# Editing an antibody Fv against a Streptomyces ESX-1 secretion-associated protein

The target is an ESX-1 secretion-associated protein from Streptomyces.

Target sequence: MTASVQPAATNTFAALIACFSRDLAALLGEEQPGDVTPTGFIDLVERGMHFFGAARVDYLQRAGEELDYAVGHLTDALTITGADQRDRLARARTHLRYALETIR

Starting Fv, numbered sequentially along each chain: VH: QVQLVQSGAEVKKPGASVKVSCKASGYTFTYNGANWVRQAPRQGLEWMGMISTGNGNPRYAQKFKDRVTMTRDTSTSTVYMELSSLRSEDTAVYYCARKGGYREGYRRYYWGQGTLVTVSS VL: DIVMTQTPLSLSVTPGQPASISCRSSESLLLPYGFTYLYWYLHKPGQPPQLLIYLADDRVSGVPDRFSGSGSGTDFTLKISRVEAEDVGVYYCMQTKRHPRTFGGGTKVEIK

A model of the two together, with the target as the first chain:
Amino acid sequence: MTASVQPAATNTFAALIACFSRDLAALLGEEQPGDVTPTGFIDLVERGMHFFGAARVDYLQRAGEELDYAVGHLTDALTITGADQRDRLARARTHLRYALETIR
Amino acid sequence: QVQLVQSGAEVKKPGASVKVSCKASGYTFTYNGANWVRQAPRQGLEWMGMISTGNGNPRYAQKFKDRVTMTRDTSTSTVYMELSSLRSEDTAVYYCARKGGYREGYRRYYWGQGTLVTVSS
Amino acid sequence: DIVMTQTPLSLSVTPGQPASISCRSSESLLLPYGFTYLYWYLHKPGQPPQLLIYLADDRVSGVPDRFSGSGSGTDFTLKISRVEAEDVGVYYCMQTKRHPRTFGGGTKVEIK
């Protein structure tokens, strides 16, 4: 992931998908996704959770656990709107960032 | 109704082994991990370990590492915990806990009803 | 292993009054990026444990908002703003930073 200046207010599904989906698909050895929906993104994160969470190496297991938290926050975000949704997505972003940085 | 059903109570002698099962019903938990937690009489909760759903890799608390084996059968949505070389202090209620799939949300942990294991001479 | 210490051991509360439960860990439960890996459980008589709060301050959906968690580092608090009869049971903190997961010793909450 290239370094970027992301203000805290850019926590939408679209922003998270744009920021994380390509990198996560690449780490899983999957084809780069085309048009990714919120539920499609959650499916991708969940596949990452299972893949890394099953590893025997501690830092990969940590990444899997962080992806698990992200799945939970993203799932909660599907059914809410406004500031509450942004809060869930902000938490998911932090877990996603930690997971991907831990894998690398 | 989604629930985890554990095997029935067991009475064992010191030195024996016990294998507790935990079966999901209502829908599939095949990709979720499972945790085992016990509570001895008048004691607090104690985490024993977990098993990953992806490949069945377990992770045990050091205290139990030499005596516990956790396995799973994805075809029956069942996880197992076997504790060997039982001692009287292993008398406890044993709980399994499994997370639902993402459609049920992160916060939806399901717990079994508990299985009393009594170890006495 | 991370040792979790809870106080008080028990708490007797007049209905409608607040309650506060403390938990201390033997090492910081903070990891990079600001999350604190502490859970709060309630174990009611005759029921399995139920999760109330995860990541120190995040309330599980469906848990009444009279429950709140706070703290970071090594010192954590669960508050019940107005205790109700259904809140009776033993409350446990649990750390999820390291394996093995470890629980505090529990705090029994009763109604006067």

All structures and outcomes are computed predictions, untested by experiment.

## 1. Light D58S/R101N

Light Asp58 forms salt bridges with target Arg88 and Arg91, and light Arg101 with target Glu65. The prediction for D58S/R101N is, in short, far worse. Light Ser58 only grazes target Arg91, and light Asn101 makes no lasting contact. The lost charge pairs probably explain the drop.

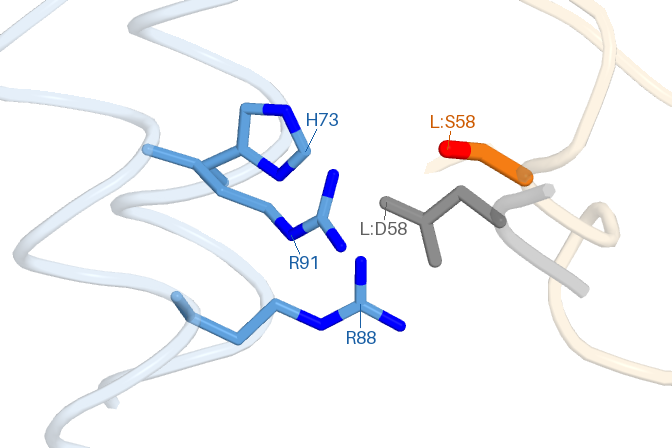
Light D58S near target His73, Arg88 and Arg91, with the old side chain gray, the new one orange and target residues blue. Each close-up shows one of several predicted models, with close polar atoms joined by dashes; the discussion ignores those that don't recur across predictions.

## 2. Heavy G33Y/S52N

Heavy Gly33 has no stable contact, and heavy Ser52 brushes target Gly53 and Ala54. With G33Y/S52N, the Fv is predicted to bind better, and it becomes the running best. Heavy Tyr33 hydrogen-bonds to the target Gly53 backbone, heavy Asn52 stays peripheral, and heavy Tyr31 gains contacts with target Glu46 and Met49. A better-anchored CDR-H1 may be responsible.

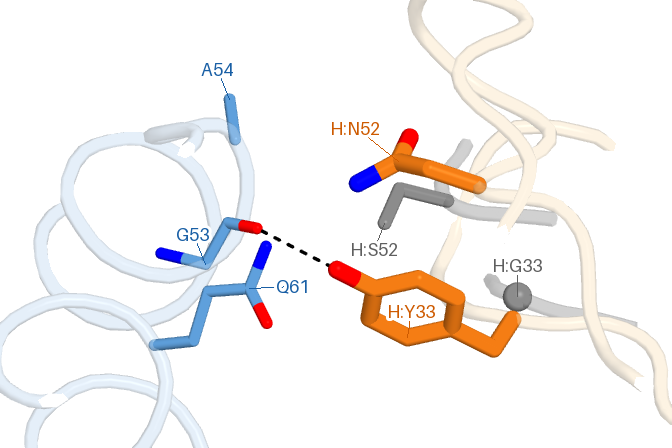
Heavy G33Y/S52N near target Gly53, Ala54 and Gln61.

## 3. Light D58K/R101H

Light Asp58 still pairs with target Arg88 and Arg91, and light Arg101 with target Glu65. Assessed for binding, the D58K/R101H mutant is predicted to be far weaker than the running best. It cannot be placed reliably on the target, though repulsion between lysine and the arginines is plausible.

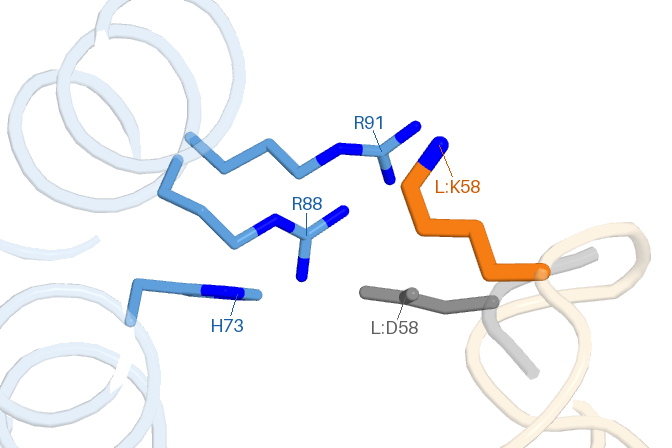
Light D58K, overlaid on the earlier pose, near target His73, Arg88 and Arg91.

## 4. Heavy N32D/light Y33R

Heavy Asn32 grazes target His50. Light Tyr33 lies against target Thr94, Arg97 and Tyr98 and hydrogen-bonds to Glu101. The computed verdict on these edits is much worse. Heavy Asp32 sits free, and light Arg33 pairs with target Glu101 but approaches Arg97. Repulsion and lost aromatic packing may outweigh the new salt bridge.

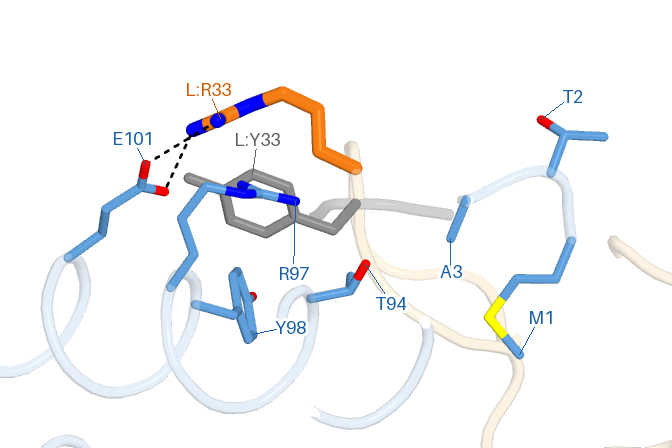
Light Y33R near target Thr94, Arg97, Tyr98 and Glu101.

## 5. Heavy R107G/light T96V

Heavy Arg107, in CDR-H3, contacts target Gly72, His73 and Asp76 but lies near Arg88. Light Thr96 skims target Arg62, Glu65 and Tyr69. If both edits are made, predicted binding improves, giving a new running best. Heavy Gly107 gives up those contacts, while light Val96 remains marginal. Relief of repulsion from target Arg88 may be worth more than the Asp76 salt bridge, although neither edit is tested alone.

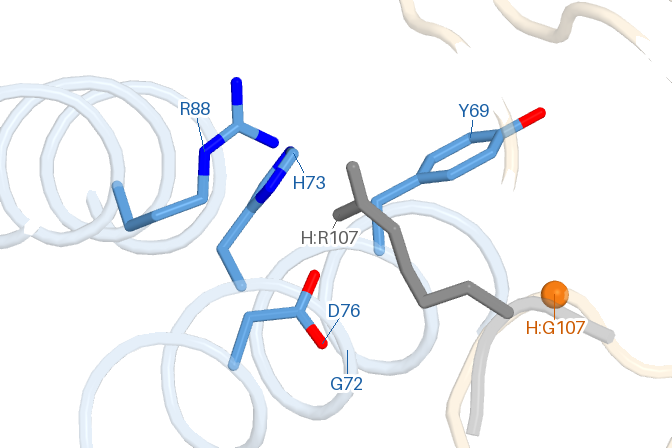
Heavy R107G near target Gly72, His73, Asp76 and Arg88.

## 6. Light L31H/F35E

In CDR-L1, light Leu31 brushes target Arg62 and Tyr98, and light Phe35 rests on target Thr94 and His95. The mutant's modelled binding falls far below that of the running best. Light His31 hydrogen-bonds to target Glu66, and light Glu35 engages target Arg91 and His95. These polar contacts may not repay the cost of shedding water and losing the phenyl ring.

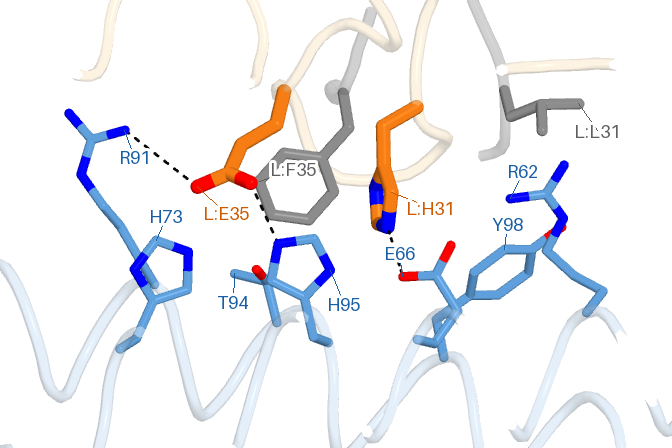
Light L31H/F35E near target Glu66, Arg91, His95 and Tyr98.

## 7. Heavy Y33T/light D58G

Heavy Tyr33 bonds to the target Gly53 backbone, and light Asp58 bridges target Arg88 and Arg91. Put briefly, the predicted result is far worse. Neither replacement holds a contact, so both losses may contribute.

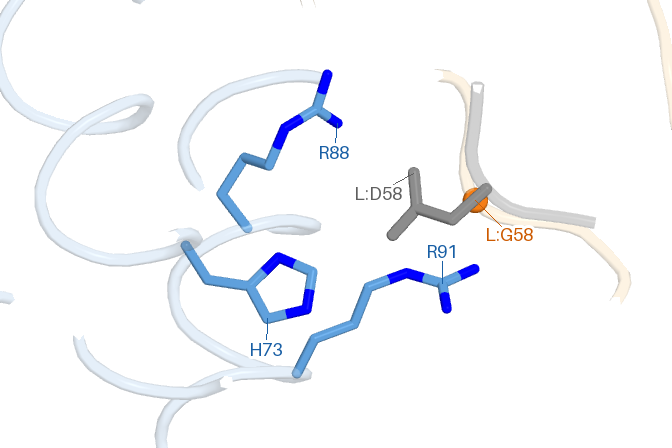
Light D58G near target His73, Arg88 and Arg91.

## 8. Heavy Y106F/light Y37R

Heavy Tyr106 just reaches target Asp76. Light Tyr37 sits against target Arg62 and Tyr69 and hydrogen-bonds to Glu66. With these edits, the Fv is expected to bind worse. Heavy Phe106 is disengaged, and light Arg37 pairs with target Glu66 next to Arg62, whose positive charge probably offsets the gain.

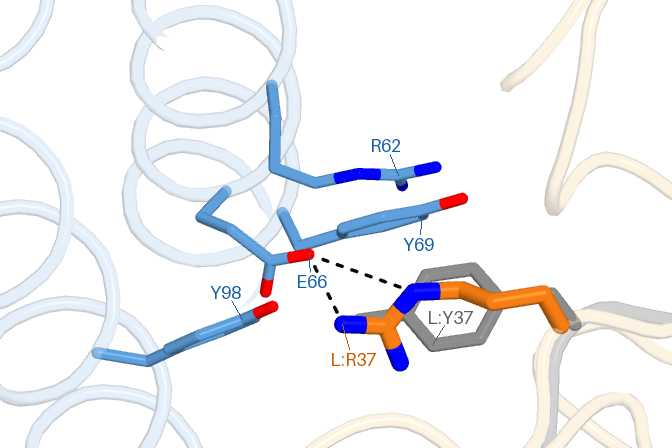
Light Y37R near target Arg62, Glu66 and Tyr69.

## 9. Light Y33N/D58E

Light Tyr33 contacts target Thr94, Arg97, Tyr98 and Glu101, while light Asp58 pairs with target Arg88 and Arg91. The mutant is predicted to bind less strongly than the running best. Light Asn33 keeps target Tyr98 and hydrogen-bonds to Glu66, and light Glu58 retains the salt bridges. The longer acid may fit less well, but the contacts do not settle the cause.

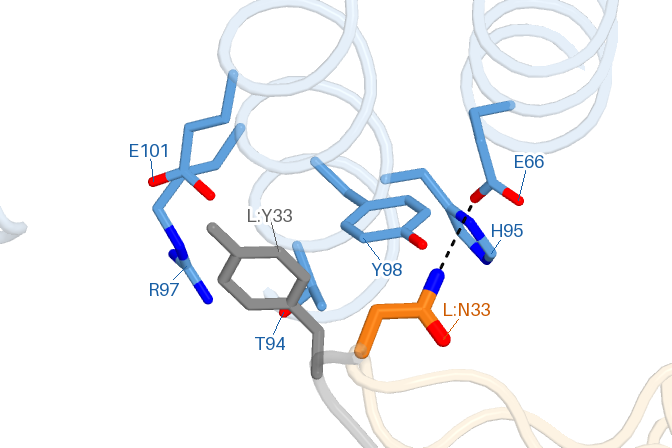
Light Y33N near target Glu66, Thr94, Arg97, Tyr98 and Glu101.

## 10. Heavy N32Y/Y106F

Heavy Asn32 hydrogen-bonds to target His50, and heavy Tyr106 grazes target Asp76. In sum, N32Y/Y106F is computed to be far worse. No reliable binding pose emerges, so crowding by heavy Tyr32 is only a conjecture.

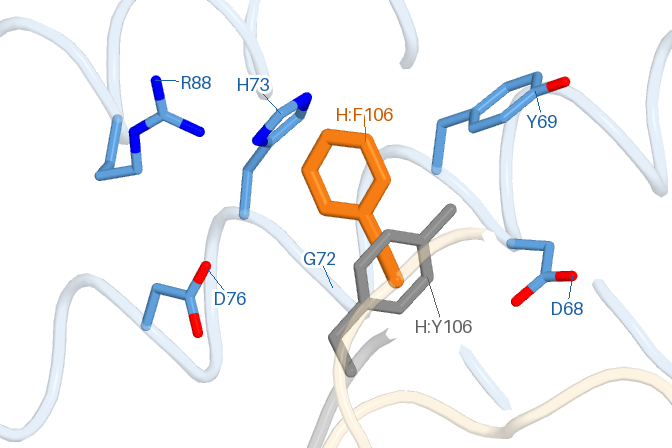
Heavy Y106F, overlaid on the earlier pose, near target Gly72, His73 and Asp76.

## 11. Heavy Y33F/Y102R

Heavy Tyr33 bonds to target Gly53. Heavy Tyr102 lies against target Ile42, Glu46, Val71 and Thr75 and hydrogen-bonds to Asp43. If Y33F/Y102R is made, the Fv is predicted to bind about equally well, and the edits are not kept. Heavy Phe33 loses the hydrogen bond, while heavy Arg102 forms salt bridges with target Asp43 and Glu46. Gain and loss may cancel.

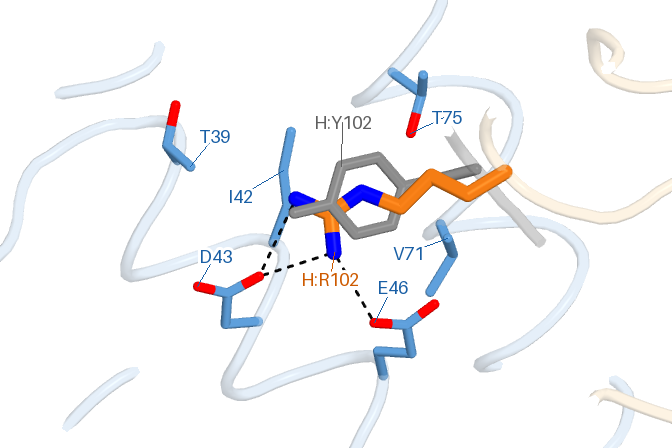
Heavy Y102R near target Ile42, Asp43, Glu46 and Thr75.

## 12. Light L31W/P32Y

Light Leu31 skims target Arg62 and Tyr98, and light Pro32 rests on the latter. Computed binding for this mutant is weaker than for the running best. Both new rings meet target Tyr98, light Trp31 with a hydrogen bond, but heavy Tyr102 loses its packing against target Ile42 and Glu46. The added bulk may shift the Fv.

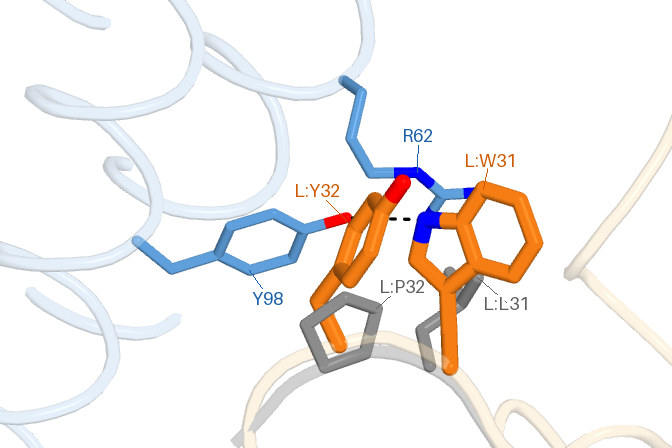
Light L31W/P32Y near target Arg62 and Tyr98.

## 13. Heavy N57Q/light Y33N

Heavy Asn57, in CDR-H2, hydrogen-bonds to target Arg56, and light Tyr33 contacts target Thr94, Arg97, Tyr98 and Glu101. In a word, the prediction is better, and this mutant becomes the running best. Heavy Gln57 lies along target Arg56, light Asn33 bonds to target Glu66 while touching Tyr98, and light Phe35 gains target Arg91. Mutant 9 shares light Y33N, so the partner edits separate the outcomes: heavy N57Q may help, light D58E may hurt, or both.

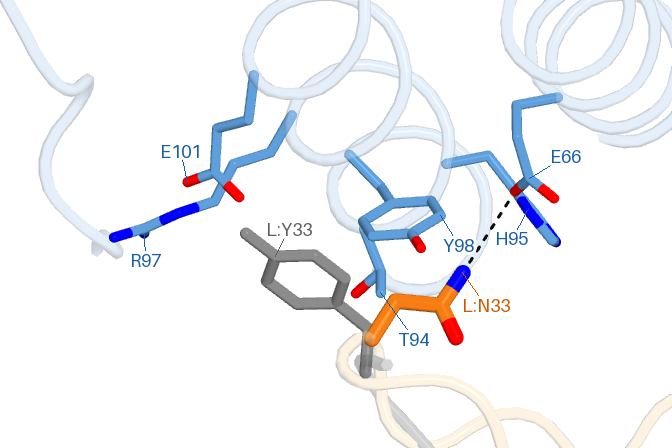
Light Y33N near target Glu66, Thr94, Arg97, Tyr98 and Glu101.

## 14. Heavy Y106G/light K97L

Heavy Tyr106 brushes target Asp76, and the light Lys97 backbone hydrogen-bonds to target Arg62. With both edits, expected binding is about the same, and the running best stands. Heavy Gly106 makes no contact and light Leu97 keeps the backbone bond, suggesting that neither original side chain is essential.

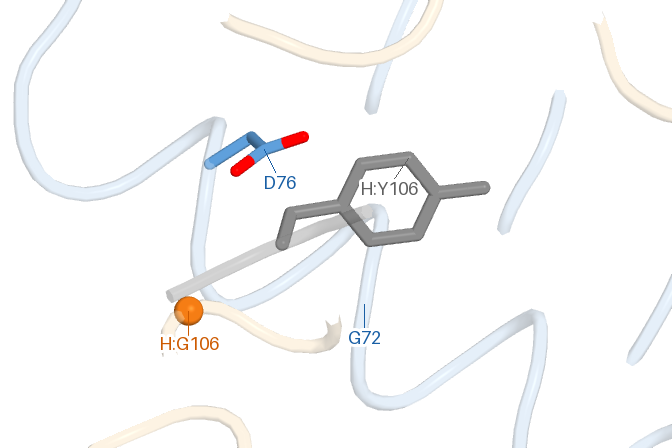
Heavy Y106G near target Gly72 and Asp76.

## 15. Heavy N32E/light L31W

Heavy Asn32 now grazes target Asp68, and light Leu31 leans on target Arg62. The mutant is modelled as binding less strongly than the running best. Light Trp31 adds a hydrogen bond to target Tyr98, but heavy Glu32 finds no partner, and its neighbours lose bonds to target Glu46 and Gly53. A disturbed CDR-H1 may be the cause.

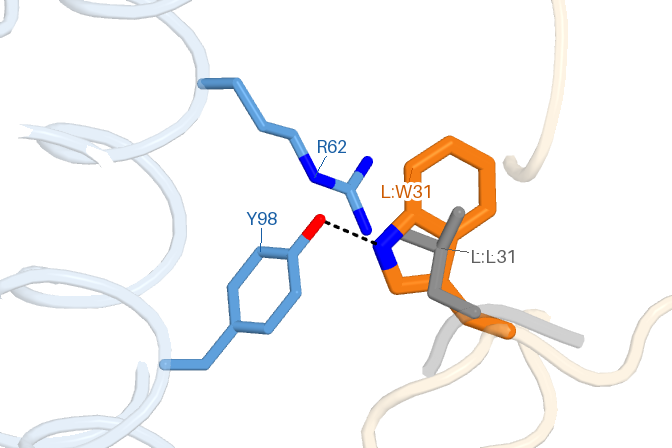
Light L31W near target Arg62 and Tyr98.

## 16. Heavy Y31I/light L31S

Heavy Tyr31 covers target Glu46, Met49 and His50, hydrogen-bonding to Glu46 and His50. Light Leu31 touches target Arg62. The predicted outcome is, simply, far worse. Heavy Ile31 only brushes target His50, and light Ser31 scarcely reaches target Tyr98. Lost packing on both chains is the likely reason.

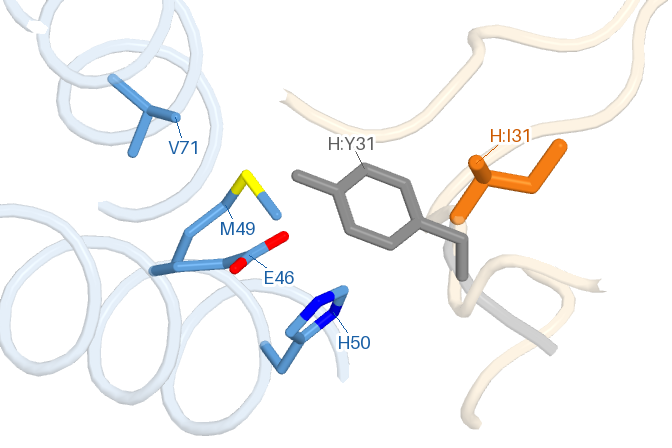
Heavy Y31I near target Glu46, Met49 and His50.

## 17. Light N33S/F35K

Light Asn33 bonds to target Glu66, and light Phe35 covers target Arg91, Thr94 and His95. If N33S/F35K is made, the Fv is predicted to bind much worse. Light Ser33 loses the bond, and light Lys35 brings a positive charge near target Arg91. Salt bridges from light Asp57 to target Arg91 and light Asp58 to target Arg88 disappear, suggesting a disrupted charge network.

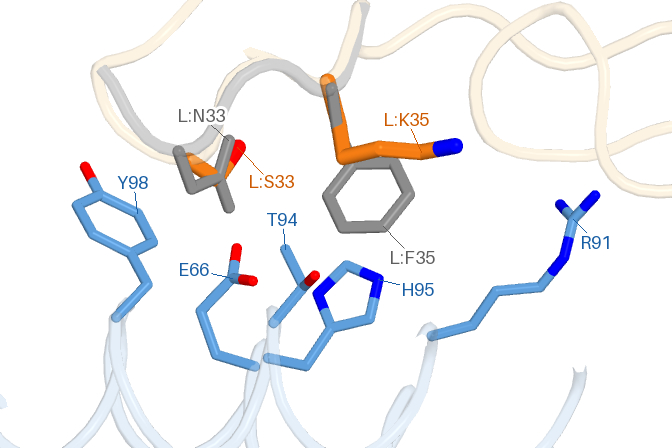
Light N33S/F35K near target Glu66, Arg91, His95 and Tyr98.

## Final design and target preferences

Mutant 13 is the overall best, with far better predicted binding than the start. It carries heavy G33Y/S52N/N57Q/R107G and light Y33N/T96V.

Final sequence: VH: QVQLVQSGAEVKKPGASVKVSCKASGYTFTYNYANWVRQAPRQGLEWMGMINTGNGQPRYAQKFKDRVTMTRDTSTSTVYMELSSLRSEDTAVYYCARKGGYREGYGRYYWGQGTLVTVSS VL: DIVMTQTPLSLSVTPGQPASISCRSSESLLLPNGFTYLYWYLHKPGQPPQLLIYLADDRVSGVPDRFSGSGSGTDFTLKISRVEAEDVGVYYCMQVKRHPRTFGGGTKVEIK

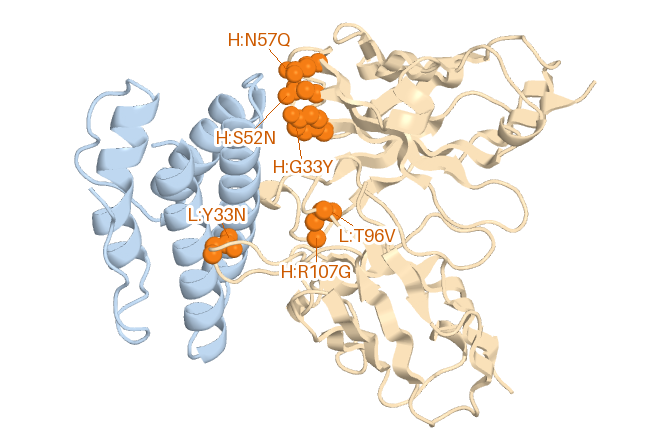
The final complex, with the target pale blue, the binder pale orange and side chains that differ from the start as orange spheres.

The predictions favor matched charges, although paired edits leave individual contributions uncertain. A short acid at light 58 suits target Arg88 and Arg91, while light Arg101 meets target Glu65. Heavy Arg59, Lys99 and Arg103, all unedited, pair with other target acids.

They also favor aromatic anchors: heavy Tyr31 across target Glu46, Met49 and His50, heavy Tyr33 at the target Gly53 backbone, light Phe35 on target Arg91, Thr94 and His95, and light Tyr37 at target Glu66 and Tyr69. Neutral amides suit heavy 32, heavy 57 and light 33, and leucine suits light 31. Heavy 106 and light 97 appear tolerant.

The predictions disfavor added positive charge beside the target's arginines, acidic or bulky residues at heavy 32, and polar or oversized ones at light 31. A new salt bridge does not appear to compensate for a lost aromatic ring in CDR-L1.